# Side-chain swaps in a nanobody modelled against ribonuclease VapC

The starting design was a 121-residue nanobody that sat with all three CDR loops against ribonuclease VapC from the Bacteroidota/Chlorobiota group. All structures and binding changes described here were predicted by computation, and none was observed experimentally.

Target sequence: MIVVDTDVVSAFWIRGGRTSVARQARKRDGDWVVPPLWRSEFRSVLRQYLVGGYVSLGQALWFAEKAEADLRGRERATGTADVLRLVERTGHSAYDCEYVALAEAEGARLVTGDRTVARLFPTTAVLLEDFAAGG

Starting nanobody, numbered sequentially: QVQLQESGGGLVQAGGSLRLSCTYSGQTSSIIISGWFRQAPGKERETVATIPYFLDRAQYADAVKGRFTISRDNAKDTVYLEMNSLKPEDTAVYYCASTSDKYSNELFPNWGQGTQVTVSS

This is the structural model for those sequences.
Amino acid sequence: MIVVDTDVVSAFWIRGGRTSVARQARKRDGDWVVPPLWRSEFRSVLRQYLVGGYVSLGQALWFAEKAEADLRGRERATGTADVLRLVERTGHSAYDCEYVALAEAEGARLVTGDRTVARLFPTTAVLLEDFAAGG
Amino acid sequence: QVQLQESGGGLVQAGGSLRLSCTYSGQTSSIIISGWFRQAPGKERETVATIPYFLDRAQYADAVKGRFTISRDNAKDTVYLEMNSLKPEDTAVYYCASTSDKYSNELFPNWGQGTQVTVSS
Repeated sequence: MIVVDTDVVSAFWIRGGRTSVARQARKRDGDWVVPPLWRSEFRSVLRQYLVGGYVSLGQALWFAEKAEADLRGRERATGTADVLRLVERTGHSAYDCEYVALAEAEGARLVTGDRTVARLFPTTAVLLEDFAAGG
Repeated sequence: QVQLQESGGGLVQAGGSLRLSCTYSGQTSSIIISGWFRQAPGKERETVATIPYFLDRAQYADAVKGRFTISRDNAKDTVYLEMNSLKPEDTAVYYCASTSDKYSNELFPNWGQGTQVTVSS
């Protein structure tokens, strides 16, 4: 069981050049868990692609439907105190600390597309490419 | 907070080539789309090419299709514009731009300082 961030979910469902590495991560560990924040973040990714003209509304709805169906029952609440302790210690984004706090609470790795998160939380977080390769 | 730095501009003769680079720093995980834009004197800034992070579907202005290629190197946090078969009408200041974070209302709130490309006849 691993925690994944929205970049990993996006790479997996929004079919493109990062999908292969996301599939390798899924093959290594397909038991994905996310905080509820993931829904809003994924919709924001889809909004940017919709406004930017890369996807139609029908395509954006299809991506949202697939990701939401896959992650149904996989959302886990993260405690405010756990998040804010990480923010106090690192000064890093509360949004990213929510994923890290969930991974720590579950005793799991966070698989992330964010090099800064992987560097700030090296015992908990691992970069998507490294995880896919066995790291 | 994403910061962008362009490089690679210069003077080149018509038919020549240049490669522009845009290096990101800061919270680069928030970058969902990157792009190159240009502004010639007395004209509005226009889109040259854009590349989404998760899709393999770059978009190009009609005027540069077949001559310019946008690409990215995620390991170096860098987006490139390979410009071939340059024409005098390609003379402009070239800007890179990116999306900011998942919560910004503006699609491209982050811009570099620009790099001059001059194509002589």

CDR1 and CDR2 surrounded target Gln48, Tyr49 and Tyr54, with CDR2 extending to target Ile14 and Arg18. CDR3 lay along the target helix running through Glu41, Ser44 and Arg47, while framework Asp77 formed a salt bridge with target Arg115.

Each variant was built from and compared with the best design so far, the parent, and replaced it only by ranking better. Swapped residues always belong to the nanobody, and the residues they contact belong to the target.

## Phe54→Arg, Tyr103→Leu, Ser104→Asn

Phe54 nestled among target Asp7, Ser10, Ala11, Ile14, Arg18, Val45 and Tyr49. Tyr103 hydrogen-bonded to Glu41, and the Ser104 backbone to Arg47. The variant ranked far worse and yielded no reliable binding geometry. Placing a charge in a largely nonpolar pocket was a plausible cause, although the swaps could not be separated.

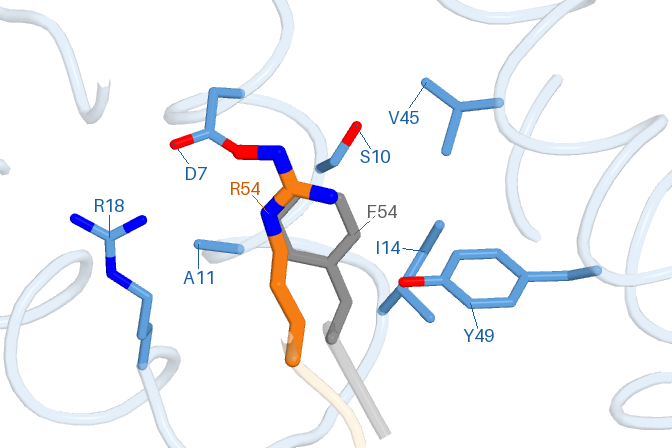
Phe54→Arg near target Ile14, Arg18 and Tyr49, with the old side chain gray, the new one orange and target residues blue. Only one of the repeated predictions is pictured each time, with dashes for its possible hydrogen bonds; some don't hold up in repeat predictions, and the text doesn't count them.

## Ile33→Val, Phe54→Leu, Arg57→Tyr

Ile33 touched target Gln48, Tyr49 and Tyr54, Phe54 occupied its pocket, and Arg57 grazed the surface. Predicted binding was reduced. Val33 retained only Tyr54, and Leu54 no longer reached Asp7 or Val45. New hydrogen bonds from Leu54 and Tyr57 to the target backbone apparently did not offset the thinner packing.

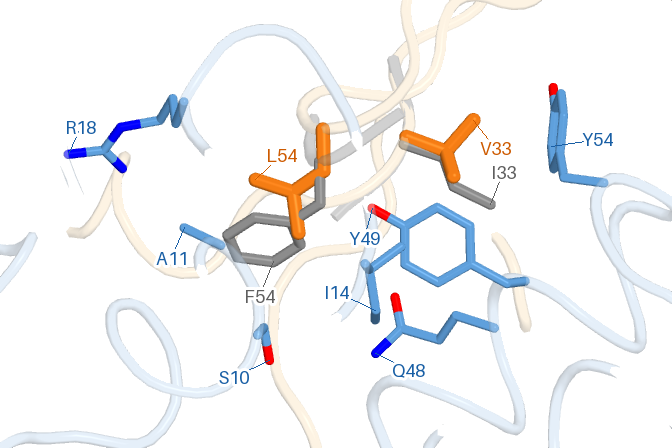
Phe54→Leu and Ile33→Val near target Ile14, Tyr49 and Tyr54.

## Phe54→Ile, Asp56→Ser, Thr99→Glu

Beside the Phe54 pocket, Asp56 hydrogen-bonded to the target Gly17 backbone, while Thr99 bonded to Gln48. This combination underperformed badly in silico. Its placement was too uncertain to assign contacts, but branched isoleucine may have fitted poorly where a flat ring had been.

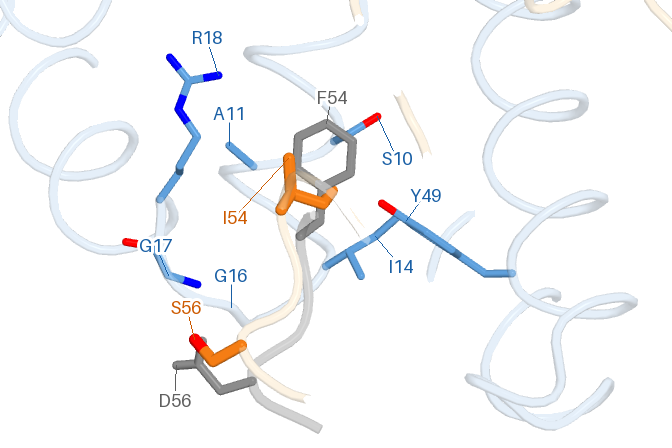
Phe54→Ile and Asp56→Ser near target Ile14, Gly17 and Tyr49.

## Ile32→Phe, Phe54→Arg

Ile32 rested on target Val45, Gln48 and Tyr49, sharing Val45 and Tyr49 with Phe54. Predicted binding was sharply reduced, with no dependable docking. Added bulk and added charge may both have disturbed this shared patch.

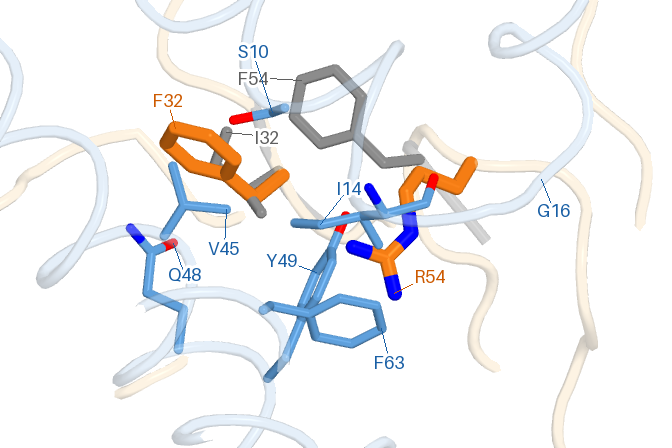
Phe54→Arg and Ile32→Phe, laid onto the parent's pose, near target Val45, Gln48 and Tyr49.

## Arg57→Leu, Leu107→Phe

Arg57 skimmed target Tyr54, and Leu107 lay against Gln48 and Val51. Predicted binding was essentially unchanged, so the parent stayed. Leu57 packed against Tyr54 and Phe107 additionally reached Gly52, but contacts with Thr6, Arg18 and Gln48 lapsed elsewhere, perhaps cancelling any benefit.

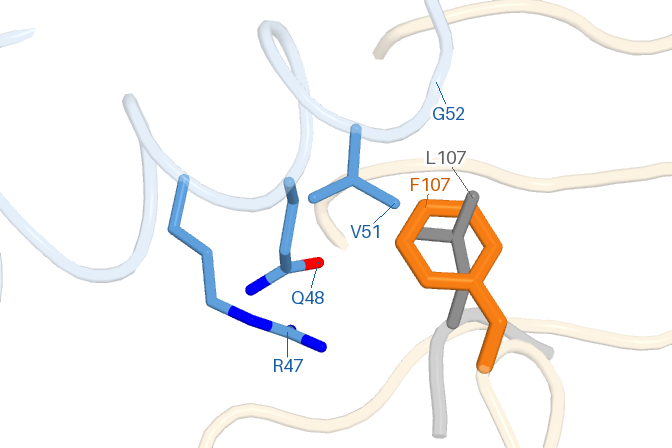
Leu107→Phe near target Gln48, Val51 and Gly52.

## Pro52→Leu, Tyr53→Arg, Lys102→Arg

Pro52 touched target Tyr49 and Tyr54. Tyr53 leaned on and hydrogen-bonded to Arg18, and Lys102 contacted Thr6, Glu41 and Ser44. The variant ranked worse. Leu52 kept both tyrosines, and Arg53 and Arg102 formed salt bridges with Asp7 and Glu41, respectively. These seemingly failed to compensate for position 53 leaving Arg18, or for the loss of backbone bonds from positions 32 and 53 to Tyr49.

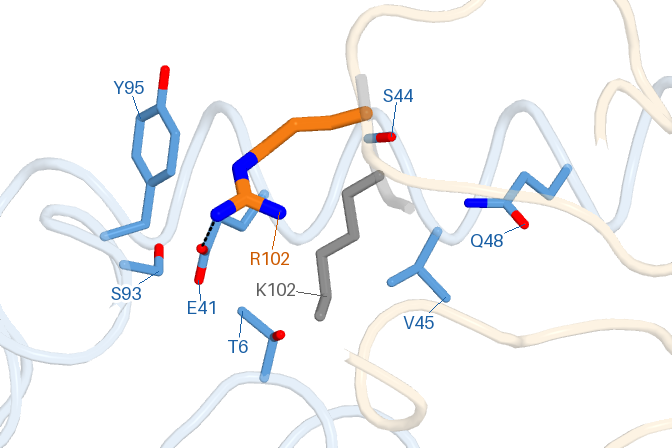
Lys102→Arg near target Thr6, Glu41, Ser44 and Tyr95.

## Ile33→Pro, Phe54→Glu, Leu107→Tyr

Ile33 and Phe54 both contacted target Tyr49, while Leu107 covered Gln48 and Val51. The result ranked far below the parent and had no credible bound arrangement. Glutamate would bring negative charge near Asp7, and proline could have distorted CDR1.

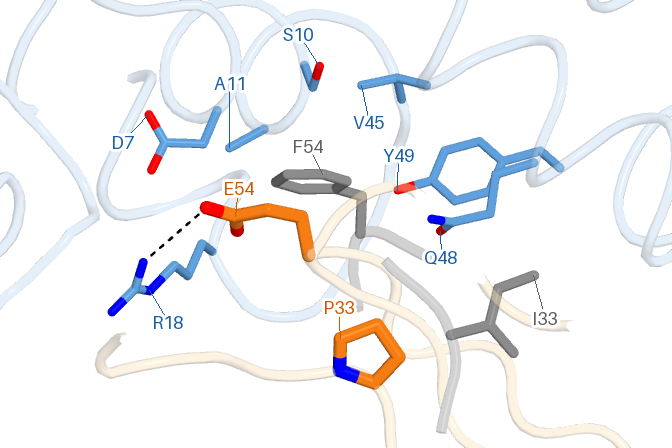
Phe54→Glu and Ile33→Pro near target Asp7, Val45 and Tyr49.

## Thr50→Tyr, Phe54→Arg, Tyr103→Ser

Thr50 hydrogen-bonded to target Tyr54, Phe54 filled its pocket, and Tyr103 met Glu41 and Tyr95. Predicted binding fell steeply, and the complex could not be modelled with confidence. Arg54 had now given this result with different companion swaps, making it the leading suspect.

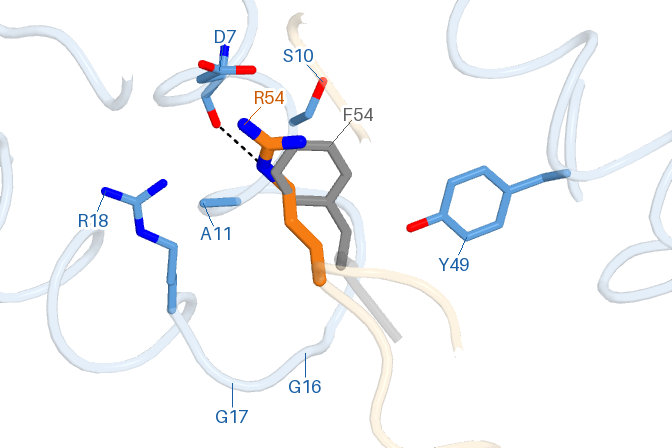
Phe54→Arg near target Ser10, Ala11, Arg18 and Tyr49.

## Tyr53→Gln, Leu55→Ile, Tyr103→Ser

Tyr53 engaged target Arg18, Leu55 touched Ile14 and Tyr49, and Tyr103 spanned Glu41 and Tyr95. The variant underperformed in silico. Ile55 kept its partners and added Tyr54, but Gln53 held only a backbone bond to Tyr49, and Ser103 made no stable contact. Both positions 53 and 54 withdrew from Arg18, which may have contributed.

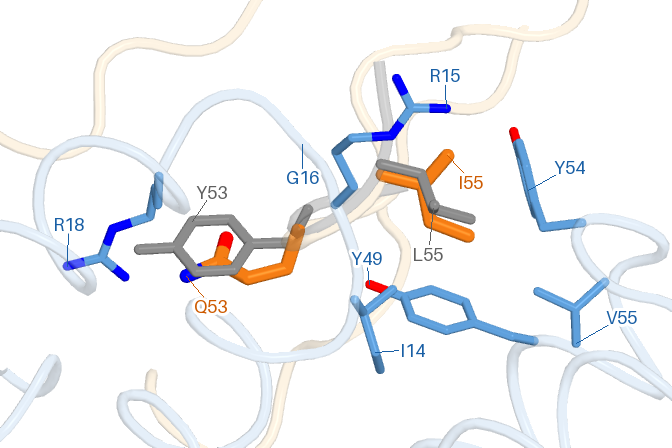
Leu55→Ile and Tyr53→Gln near target Ile14, Arg18 and Tyr49.

## Pro52→Ala, Arg57→Lys, Tyr103→Arg

Pro52 sat against target Tyr49 and Tyr54, Arg57 was peripheral, and Tyr103 bonded to Glu41. Predicted binding was improved, and this variant became the parent. Ala52 kept both tyrosines, Lys57 remained marginal, and Arg103 hydrogen-bonded to Tyr95. Nanobody Ile51 and Phe54 gained backbone bonds to target Tyr54 and Gly17, and Lys102 paired with Glu41, although Asp56 lost its contacts. Removing proline may have let CDR2 settle, but no swap was tested alone.

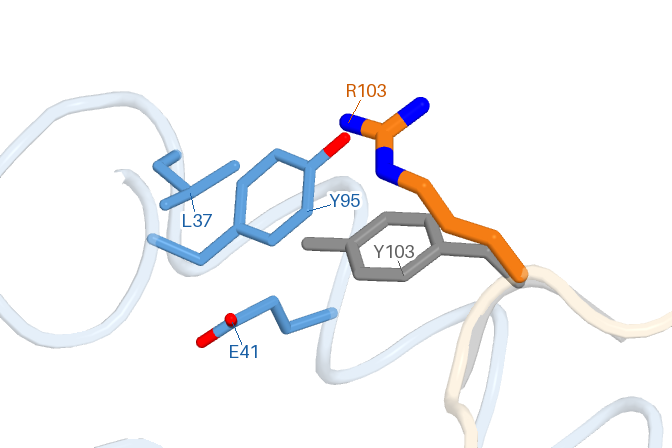
Tyr103→Arg near target Leu37, Glu41 and Tyr95.

## Tyr53→Ile, Phe54→Leu, Leu107→Asp

Tyr53 held target Arg18, Phe54 filled the adjacent pocket, and Leu107 touched Gln48 and Val51. The variant ranked far worse than its parent. Ile53 only brushed Tyr49, Leu54 lost Asp7, Ala11 and Val45, and Asp107 exchanged its packing for a salt bridge with Arg47. The ion pair was probably a poor substitute for so much close contact.

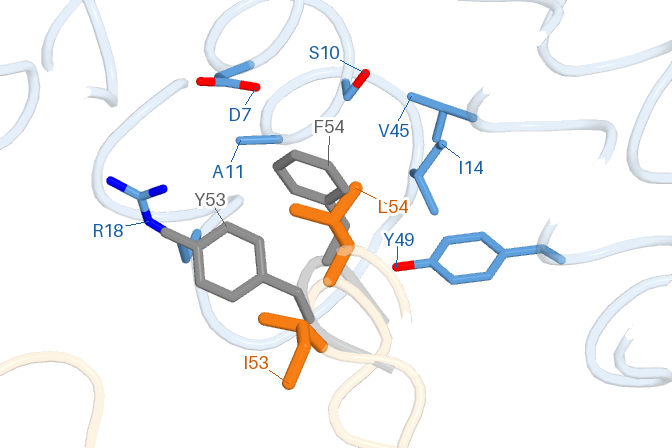
Phe54→Leu and Tyr53→Ile near target Ala11, Arg18, Val45 and Tyr49.

## Ile32→Tyr, Ala58→Ile, Leu107→His

Ile32 contacted target Val45, Gln48 and Tyr49, Ala58 scarcely reached Tyr54, and Leu107 lay on Gln48 and Val51. Predicted binding was greatly reduced. All three positions kept their partners, and Tyr32 even bonded to Asp7, so the contacts explained little. Its bulk may have nudged CDR2, which lost backbone bonds to Tyr49 and Gly17.

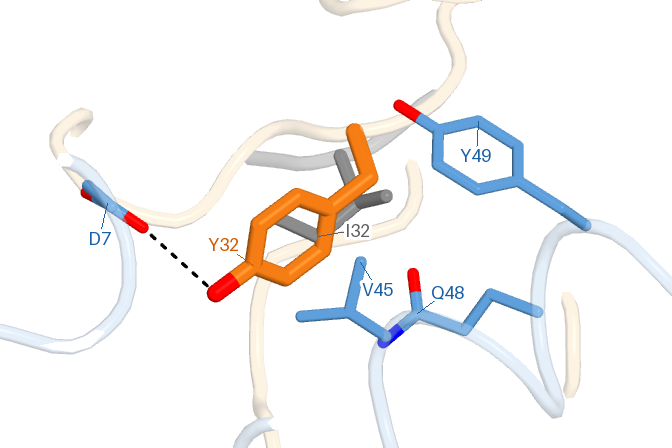
Ile32→Tyr near target Asp7, Val45, Gln48 and Tyr49.

## Gln59→Met, Arg103→Tyr

Gln59 hydrogen-bonded to the target Gly53 backbone and touched Tyr54, while Arg103 engaged Tyr95. The variant ranked level with the parent and was not kept. Met59 replaced the hydrogen bond with packing, and Tyr103 recovered its bond to Glu41. Unless the swaps offset each other, Arg103 alone was unlikely to explain the earlier gain.

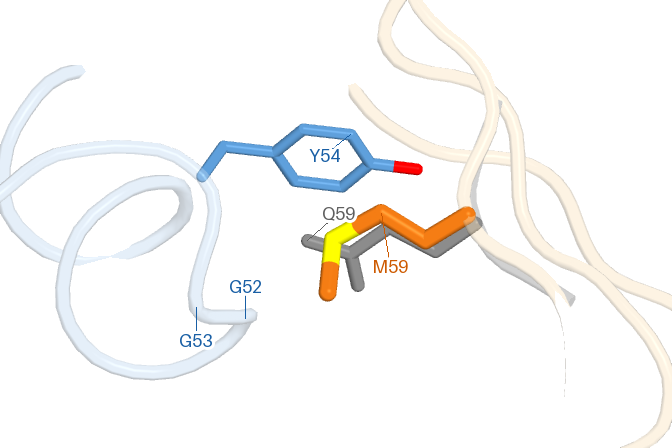
Gln59→Met near target Gly52, Gly53 and Tyr54.

## Tyr53→His, Phe54→Leu, Leu107→Tyr

Tyr53 lay against target Arg18, Phe54 reached Ala11 and Val45, and Leu107 met Gln48 and Val51. In silico, the variant underperformed. Tyr107 added bonds to the Gln48 and Gly52 backbone, but His53 lost Arg18, and Leu54 again touched less of the pocket. The smaller CDR2 side chains likely cost more than Tyr107 supplied.

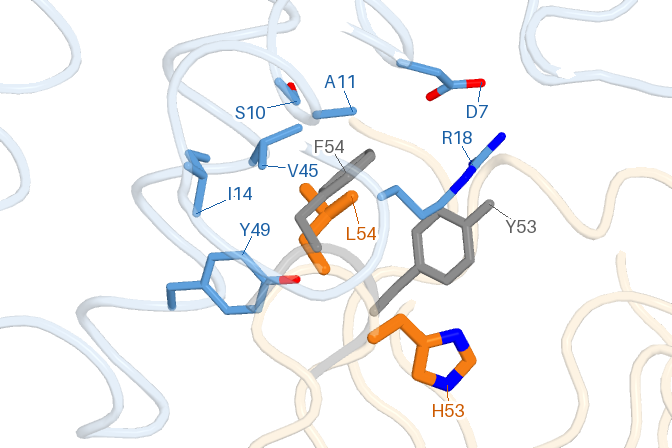
Phe54→Leu and Tyr53→His near target Ile14, Arg18, Val45 and Tyr49.

## Ile32→Thr, Arg103→Ile

Ile32 sat on target Val45, Gln48 and Tyr49, and Arg103 bonded to Tyr95. Predicted binding held about steady, leaving the parent in place. Thr32, branched like isoleucine, preserved the packing and added a hydrogen bond to Gln48. Ile103 made no lasting contact, suggesting that this position contributed little or that Thr32 compensated.

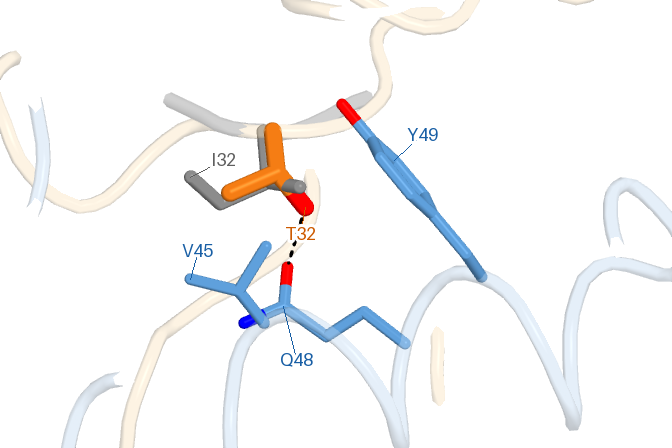
Ile32→Thr near target Val45, Gln48 and Tyr49.

## Tyr53→Leu, Leu107→Phe

Tyr53 packed against and bonded to target Arg18, while Leu107 covered Gln48 and Val51. The pair ranked far worse. Phe107 extended to Gly52, but Leu53 lost Arg18, and backbone bonds from nanobody Ile32 to Tyr49 and Asn105 to Arg47 disappeared. Because Phe107 had been tolerated in an earlier parent, removal of Tyr53 was the likelier cause.

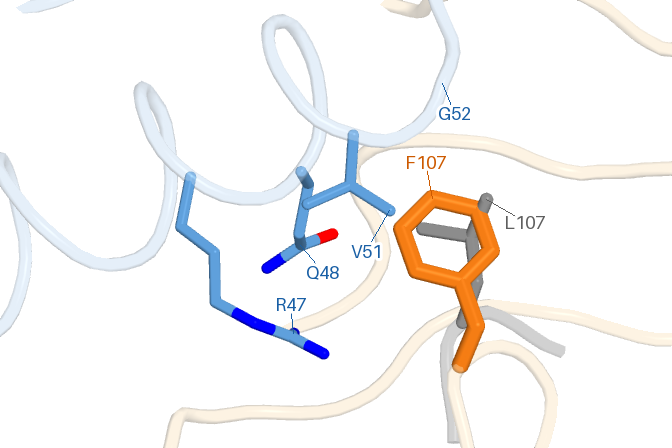
Leu107→Phe near target Arg47, Gln48, Val51 and Gly52.

## Ile33→Leu, Thr99→Asn

Ile33 touched target Gln48, Tyr49 and Tyr54, and Thr99 both packed against and bonded to Gln48. The variant outperformed the parent in silico and was kept. Leu33 retained the tyrosines, and Asn99 retained the hydrogen bond, but neither packed on Gln48. Nanobody Ser30 newly engaged Asp7 through backbone and side chain, while links to Asp114, Gly17 and Glu41 were lost elsewhere. A shift of CDR1 toward Asp7 may explain the gain, which neither swap could claim alone.

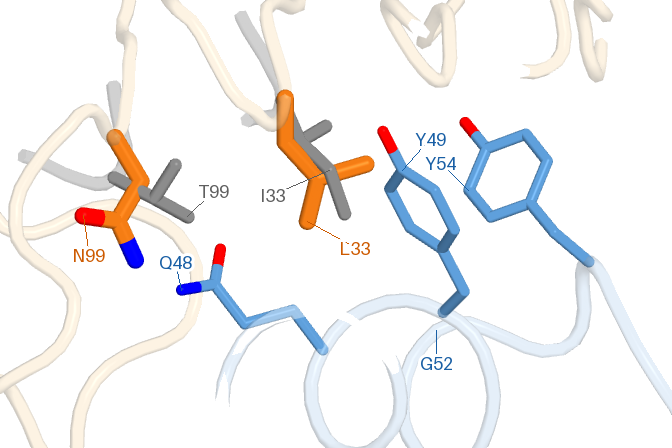
Ile33→Leu and Thr99→Asn near target Gln48, Tyr49 and Tyr54.

## Final design

The best design carried Ile33→Leu, Pro52→Ala, Arg57→Lys, Thr99→Asn and Tyr103→Arg. It ranked far better than the start, with a confidently predicted interface in which nanobody Lys102 and Arg103 formed salt bridges with target Asp7 and Glu41, respectively.

Final sequence: QVQLQESGGGLVQAGGSLRLSCTYSGQTSSIILSGWFRQAPGKERETVATIAYFLDKAQYADAVKGRFTISRDNAKDTVYLEMNSLKPEDTAVYYCASNSDKRSNELFPNWGQGTQVTVSS

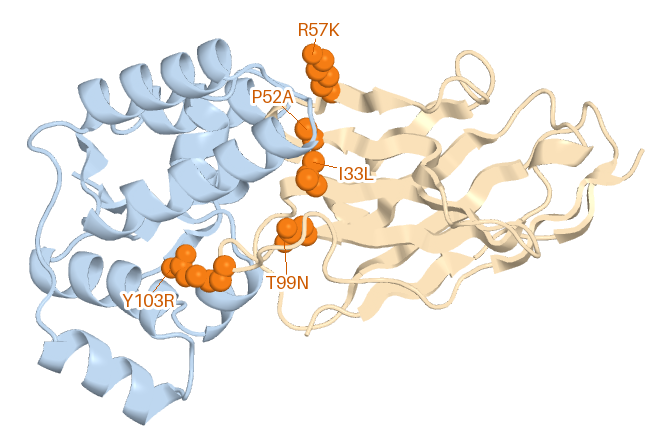
The final complex, with the target pale blue, the nanobody pale orange and side chains differing from the start as orange spheres.

## What the predictions favored

The predictions favored two adjacent aromatic residues in CDR2: Phe54 in the pocket formed by target Ala11, Ile14, Val45 and Tyr49, and Tyr53 against target Arg18. Every variant replacing either ranked worse, though always alongside other swaps.

Around target Gln48, Tyr49 and Tyr54, the best design used isoleucine at nanobody position 32, leucine at 33 and 55, alanine at 52, and hydrogen-bonding asparagine at 99. Leu107 covered target Val51, while Ser30 and basic CDR3 residues met the acidic Asp7 and Glu41. Nanobody positions 57, 59 and 103 appeared more permissive.

The predictions argued against charged or smaller side chains at nanobody position 54, losing tyrosine at 53, and probably aromatic bulk at 32. Added salt bridges did not rescue variants that gave up the CDR2 aromatic contacts.